A glutamate sits among the hydrophobic side chains of a helical patch on uridine phosphorylase from Halobacteroidaceae, offering a hydrogen-bond partner on a largely greasy surface. This protein is the target, and the binder is a 74-residue minibinder.

Target sequence: MPIHIEAKAEEVADIVLLPGNPQRAEYMAQKFLDDPQLYTDYREMYGYTGTFNGVEVSIQTTGMGVPSIGIMLEELKMLGAKTLIRVGTSGALTEDLDQADLIIGQSAATVGTTINQLDQDITLAPGADFELIKNLYDSAVNLDMPVHVGQIATSDYFYGKTDDYTEQLKRLADRGVLAVEMETAALYNIAAKYGLRAATVLTVSDHVFSQVRADKEKIQQGVDRMTEMVLDTVTKLYG

Starting binder: SEFKRLYKNPKEMSPDAVFYFTYLAAVHSEDKEDLKRALELIEELEKDKEYKATFEGYMGKGSFEDLKEAIRKR

The two are predicted to dock like this:
Amino acid sequence: MPIHIEAKAEEVADIVLLPGNPQRAEYMAQKFLDDPQLYTDYREMYGYTGTFNGVEVSIQTTGMGVPSIGIMLEELKMLGAKTLIRVGTSGALTEDLDQADLIIGQSAATVGTTINQLDQDITLAPGADFELIKNLYDSAVNLDMPVHVGQIATSDYFYGKTDDYTEQLKRLADRGVLAVEMETAALYNIAAKYGLRAATVLTVSDHVFSQVRADKEKIQQGVDRMTEMVLDTVTKLYG
Amino acid sequence: SEFKRLYKNPKEMSPDAVFYFTYLAAVHSEDKEDLKRALELIEELEKDKEYKATFEGYMGKGSFEDLKEAIRKR
Repeated sequence: MPIHIEAKAEEVADIVLLPGNPQRAEYMAQKFLDDPQLYTDYREMYGYTGTFNGVEVSIQTTGMGVPSIGIMLEELKMLGAKTLIRVGTSGALTEDLDQADLIIGQSAATVGTTINQLDQDITLAPGADFELIKNLYDSAVNLDMPVHVGQIATSDYFYGKTDDYTEQLKRLADRGVLAVEMETAALYNIAAKYGLRAATVLTVSDHVFSQVRADKEKIQQGVDRMTEMVLDTVTKLYG
Repeated sequence: SEFKRLYKNPKEMSPDAVFYFTYLAAVHSEDKEDLKRALELIEELEKDKEYKATFEGYMGKGSFEDLKEAIRKR
């Protein structure tokens, strides 16, 4: 029985979108789903189920960081989820990305130790489900949405408080890593553990190495486009 | 059990890892010793008031108490 998602299995769809922020989960559900039904509000980790073009979709808040998404994924697995798509924000590591740009996370590097402790002394490099990211890319092209596909990095929540952190991100940027966020490596690792399908789409919300003021309206437009792209893919694959 | 290997040197585990592995023990372990060790580690982690406050800001207030209660019911 789940501890954190107070729901029955029939209340959660096979296909779940994973925003980190509960207000974003509520916004996405209300704006994009037909007849969204709140199935959990426990600890403000909102979860909604509705339809999009006749396809049943859930939107489940994960919280931020590896332990939060890890716990939520374990419970979504218990509730019968099979396809998991993170819809999040990120800090760009390259000047080739602007605020509101979209990223498809092909794979996720790690910054920190928590993910390594999940894998019991092996190093896995799990990536996104190929069919998901192929269709995400095709949706972006068909909707005239510029998108970048590549490696991202997942950072432990508390790791980024050291002087070494900026230099670590710079070394990742030098290797072509597009952005940093806090959940994707856990998503891909846990999805591989359970044979689930996973992908990540991110909206750029800031730049790590430059002082660009956040344009909240532009970033929100990016989040809306990200959501449209993901729901288009869901319709094509499961409709 | 696999959880015993992870607890050999808890000082080398990140706080995030301690919390997550305590959850995994609570929901998956059949070994009462794993559960006892997990409860001890989460109680020690809870003493880090900065970590607790920050983590509960993301997962929700009472998340430590829920996890401890789940372990105790096993």

Structures and outcomes here are computed, not measured: each effect is inferred from how a predictive model judges the interface. Mutations always refer to the binder, and each variant is made from, and compared with, the best design so far.

Y20L+M59F changes binder Tyr20, which hydrogen-bonds to that glutamate, target Glu74, and lies against target Pro67, Gly70 and Leu118. It also replaces Met59, which touches target His4, Ser68 and Ile71. With both in place, predicted binding falls sharply. No reliable complex emerges, and either mutation could be responsible.

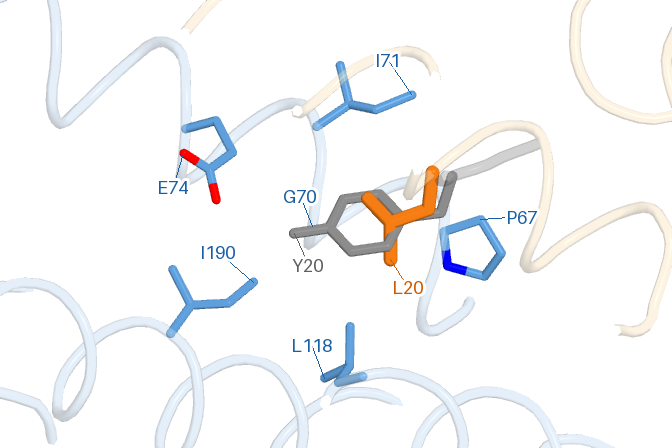
Y20L near target Glu74 and Leu118, with the old side chain gray, the new one orange and target residues blue. Dashes in these pictures mark polar contacts in a single prediction; the description keeps to bonds found in a majority of the models.

Y58A+G62A removes the binder ring resting on target Met64 and adds a methyl to Gly62, whose backbone hydrogen-bonds to target Arg43. The pair makes the modelled binder bind much worse, with no dependable placement. Lost packing or a less flexible loop could explain it.

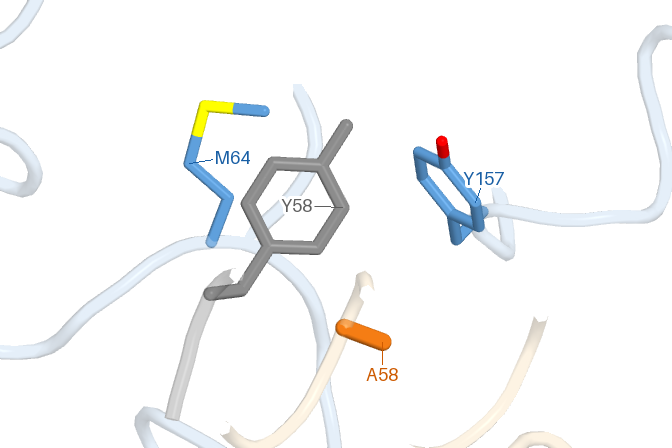
Y58A near target Met64 and Tyr157, with the variant laid onto the earlier pose.

Y20L+R37K again replaces the tyrosine bonded to target Glu74, along with an arginine that has no steady target contact. This variant probably binds far less strongly, by the prediction, and its position is uncertain. Since R37K is mild, suspicion falls on leucine, which lacks tyrosine's ring and hydroxyl.

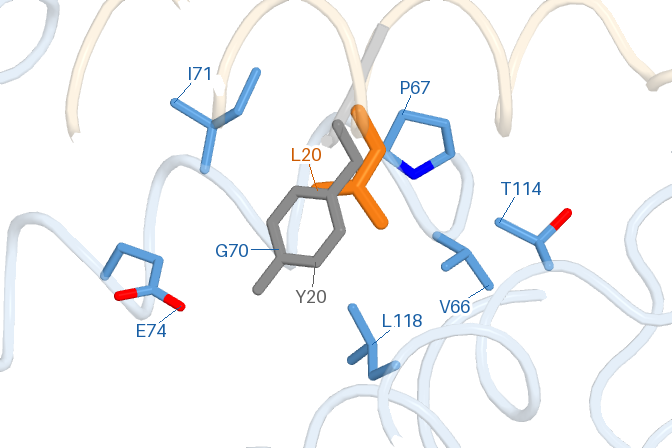
Y20L among target Pro67, Gly70, Ile71, Glu74 and Leu118.

A17T+T54F enlarges binder Ala17, which sits against target Gln117, and Thr54, which has no regular partner. The variant is expected to lose much of its affinity. It docks nowhere convincingly; branched threonine may crowd the target, though T54F could also contribute.

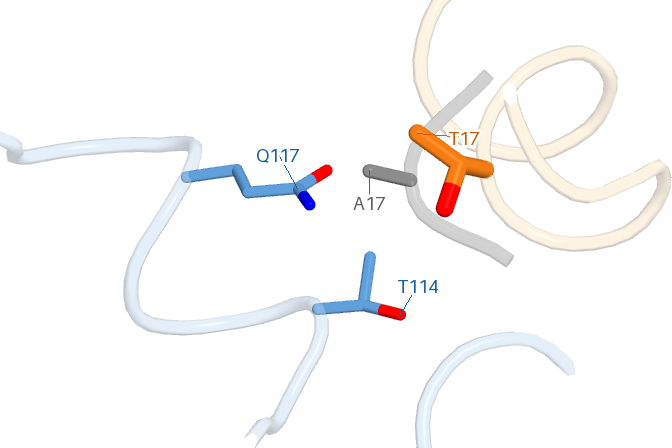
A17T beside target Thr114 and Gln117.

F19H+S63E alters binder Phe19, resting on target Ile71, and Ser63, grazing target Arg43. What the pair does is boost predicted binding, and both mutations are carried forward. His19 now meets target Pro67, while Glu63 hydrogen-bonds to target His4 and forms a salt bridge with Arg43. A long acidic side chain plausibly suits those partners, but His19 may share the credit.

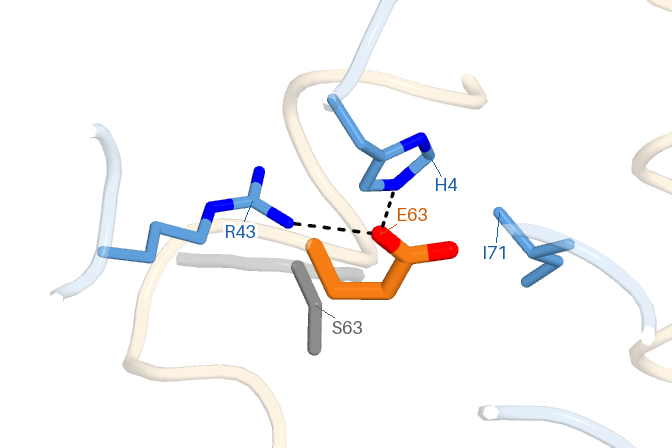
S63E beside target His4, Arg43 and Ile71.

In L6P+D16Q+Y58H, the outgoing Leu6 brushes target Gln117, and Tyr58 touches target Met64. Binder Asp16 contacts target Pro67, Thr114 and Phe158, near the like-charged Asp156. On this prediction, the mutations would make binding weaker. Gln16 keeps only target Pro67, His58 stays on Met64, and Pro6 holds nothing steadily. Lost packing, or proline disturbing the first helix, may outweigh any relief of charge repulsion.

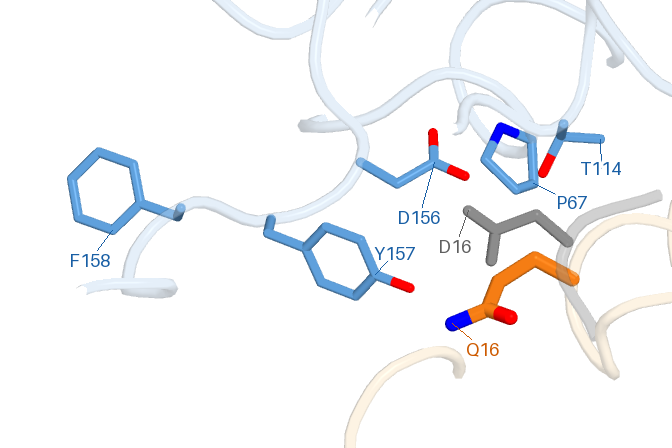
D16Q near target Pro67, Thr114, Asp156 and Phe158.

Y58F+E63D strips the hydroxyl from the ring on target Met64 and shortens the acid holding target His4 and Arg43. With these in place, computed binding falls. Asp63 keeps both partners, but Phe58 only skims target Met45, and binder Ser14 loses its hydrogen bonds to target Gln117. Even conservative mutations can apparently shift distant contacts.

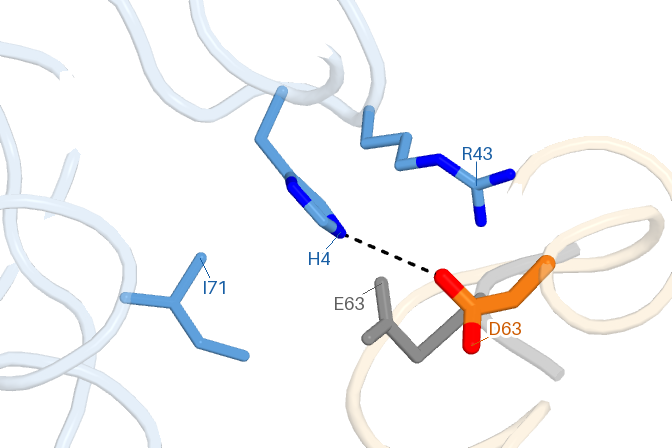
E63D beside target His4 and Arg43.

L6V+S14T+E44K changes binder Ser14, hydrogen-bonded to target Thr114 and Gln117, plus Leu6, which grazes Gln117, and Glu44, which lacks a steady contact. The trio makes the modelled binder bind better and is kept. Thr14 preserves the hydrogen bonds, and neither Val6 nor Lys44 engages the target. Elsewhere, binder Met13 gains target Gln117, and Tyr58 moves from target Met64 to Pro67. Threonine may steady its loop, but the contacts give no clear explanation.

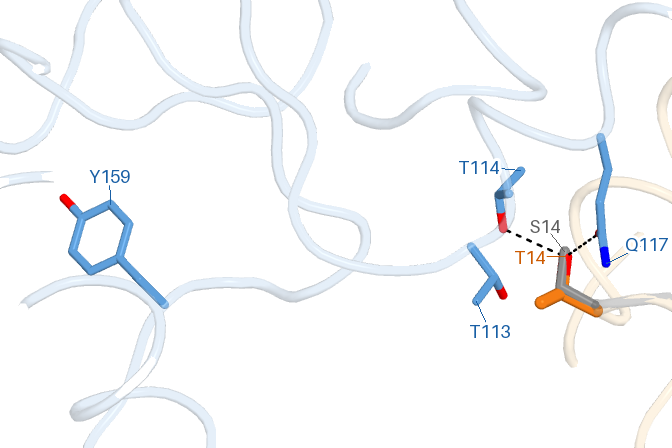
S14T beside target Thr114 and Gln117.

E2A+Y20T+Y58F removes a negative charge near target Asp119, the tyrosine lying against target Gly70, Glu74, Leu118 and Ile190, and the hydroxyl of the ring on target Pro67. The variant is predicted to bind far less strongly and finds no trustworthy pose. Threonine is probably too short to replace Tyr20, consistent with both leucine variants.

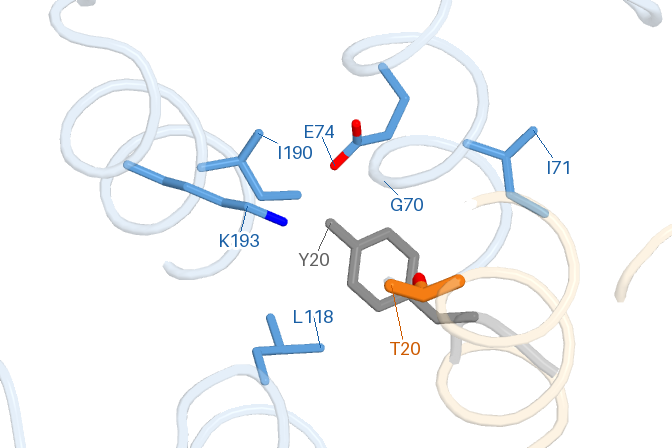
Y20T near target Gly70, Glu74, Leu118 and Ile190, with the variant laid onto the earlier pose.

A17L+E63D enlarges the alanine against target Gln117 and shortens the glutamate paired with target His4 and Arg43. A large loss of affinity is expected. Leu17 reaches target Thr114, Gln117 and Leu118, but binder Thr14 loses its bonds to Gln117, and Asp63 lacks the salt bridge. The extra bulk may displace the neighboring binder loop, so more contact need not mean a better fit.

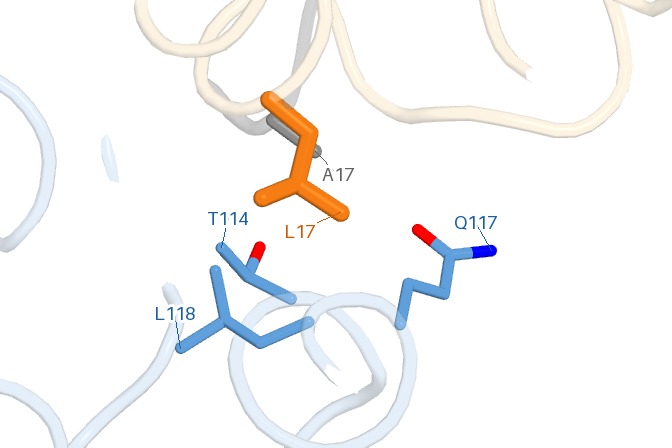
A17L among target Thr114, Gln117 and Leu118.

D16P+Y58F+G62D replaces the aspartate on target Pro67 and Thr114, the tyrosine also on Pro67, and the glycine bonded to target Arg43. What this does is reduce predicted binding. Pro16 adds target Tyr159 and Phe58 finds target Met64 and Phe158, yet Asp62 hardly reaches Arg43, and binder Met59 leaves target His4 and Ile71. Glycine may permit a backbone shape that aspartate disfavors.

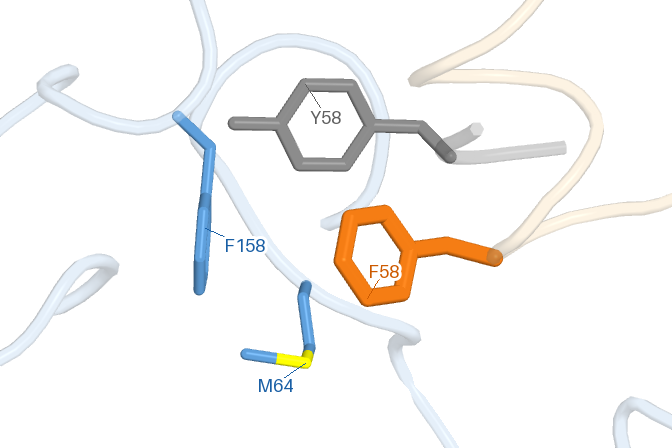
Y58F near target Met64 and Phe158, with the old binder laid onto the new pose.

K49P+Y58H changes binder Lys49, which has no lasting target contact, and Tyr58, on target Pro67. On this prediction, binding would be stronger, and both mutations stay. His58 retains Pro67 while hydrogen-bonding to target Ser68 and the Met64 backbone. Its compact polar ring seems to suit this spot, although Pro49 may help. The earlier, weaker His58 variant lacks these bonds, suggesting that context matters.

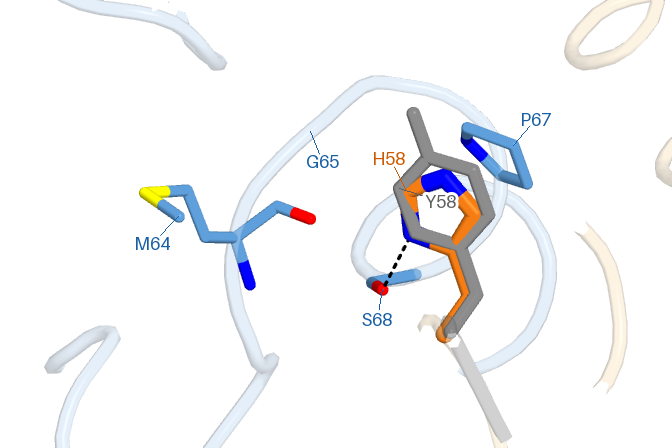
Y58H among target Met64, Gly65, Pro67 and Ser68.

E12N+M59N+E63Q alters binder Glu12, brushing target Gln117; Met59, against target His4 and Ile71; and Glu63, bonded to His4. With these in place, modelled binding falls steeply. Asn12 and Gln63 keep the old contacts, but Asn59 only skims its neighbors, and binder His58 loses target Ser68. Losing methionine's hydrophobic reach is a likely cause, perhaps alongside the lost charges.

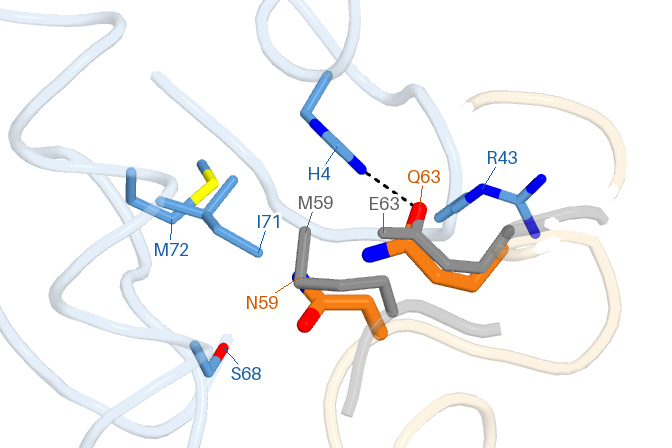
M59N+E63Q near target His4, Arg43, Ser68 and Ile71.

A17S+E63Y replaces the alanine on target Gln117 and the glutamate bonded to target His4. The pair makes the binder's predicted grip much worse, leaving no credible complex to inspect. Serine may be too polar for a close fit, or tyrosine too bulky to substitute for an acid.

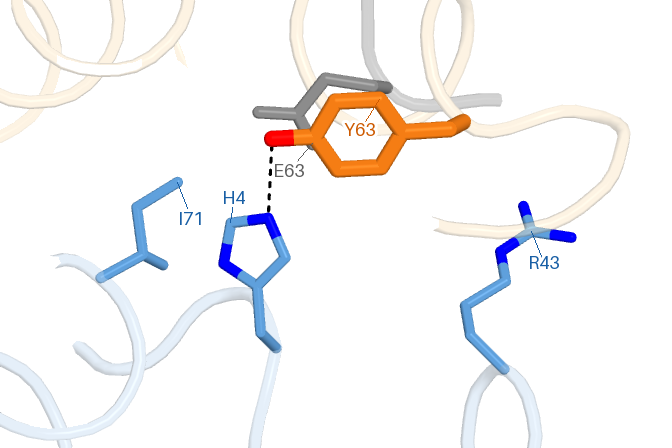
E63Y beside target His4, Arg43 and Ile71.

D66E+A70Q lengthens binder Asp66, which hydrogen-bonds to target Tyr42 and pairs with Arg43, and Ala70, which touches target Ile3. The computation suggests this variant binds far less strongly. Those contacts survive and Glu66 also reaches Ile3, but binder Gly62 loses its backbone bond to target Arg43. Longer side chains may push this helix out of position, though the contacts hardly explain so large a drop.

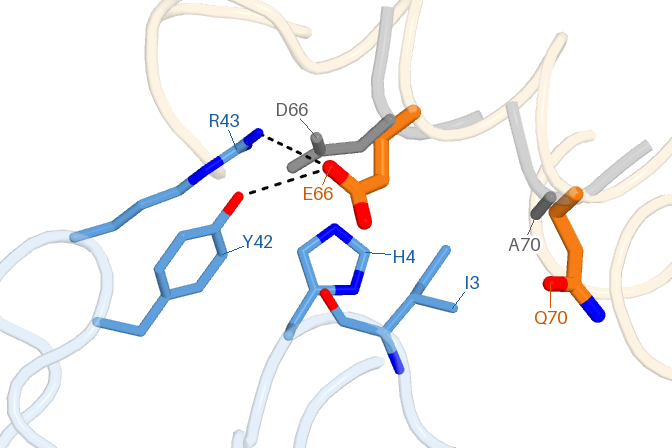
D66E+A70Q near target Ile3, His4, Tyr42 and Arg43.

The best design overall carries L6V+S14T+F19H+E44K+K49P+Y58H+S63E. It has a confidently modelled interface and is predicted to bind far better than the start.

Final binder: SEFKRVYKNPKEMTPDAVHYFTYLAAVHSEDKEDLKRALELIEKLEKDPEYKATFEGHMGKGEFEDLKEAIRKR

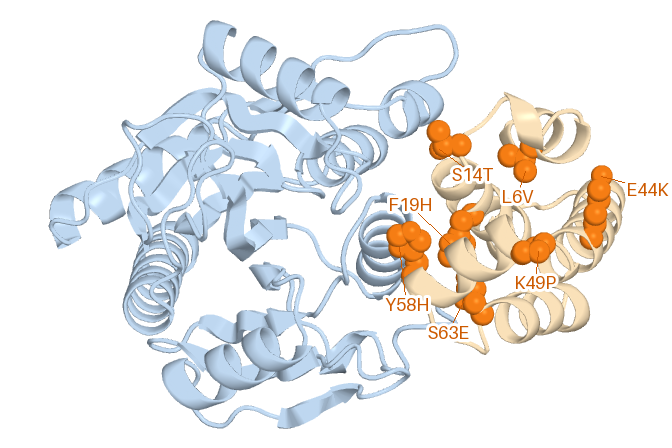
The final complex, with the target pale blue, the binder pale orange and side chains that differ from the start as orange spheres.

The predictions favor a central binder helix with Tyr20 packing beside target Leu118 and hydrogen-bonding to Glu74, and a small Ala17 against target Gln117. Binder Phe21, Tyr23, Leu24 and Val27 extend this face, though no variant tests them. Around it, they favor Thr14 bonding to target Thr114 and Gln117, His58 bonding to target Met64 and Ser68, and hydrophobic Met59 on target Ile71. Near target His4, Tyr42 and Arg43, the preferred binder residues are flexible Gly62, a long acid at 63 and a short one at 66.

Because mutations always come in groups here, each preference is an inference. With that caution, the predictions argue against shrinking binder Tyr20, enlarging Ala17 or Gly62, making position 59 short and polar, replacing Glu63, or lengthening positions 66 and 70 together.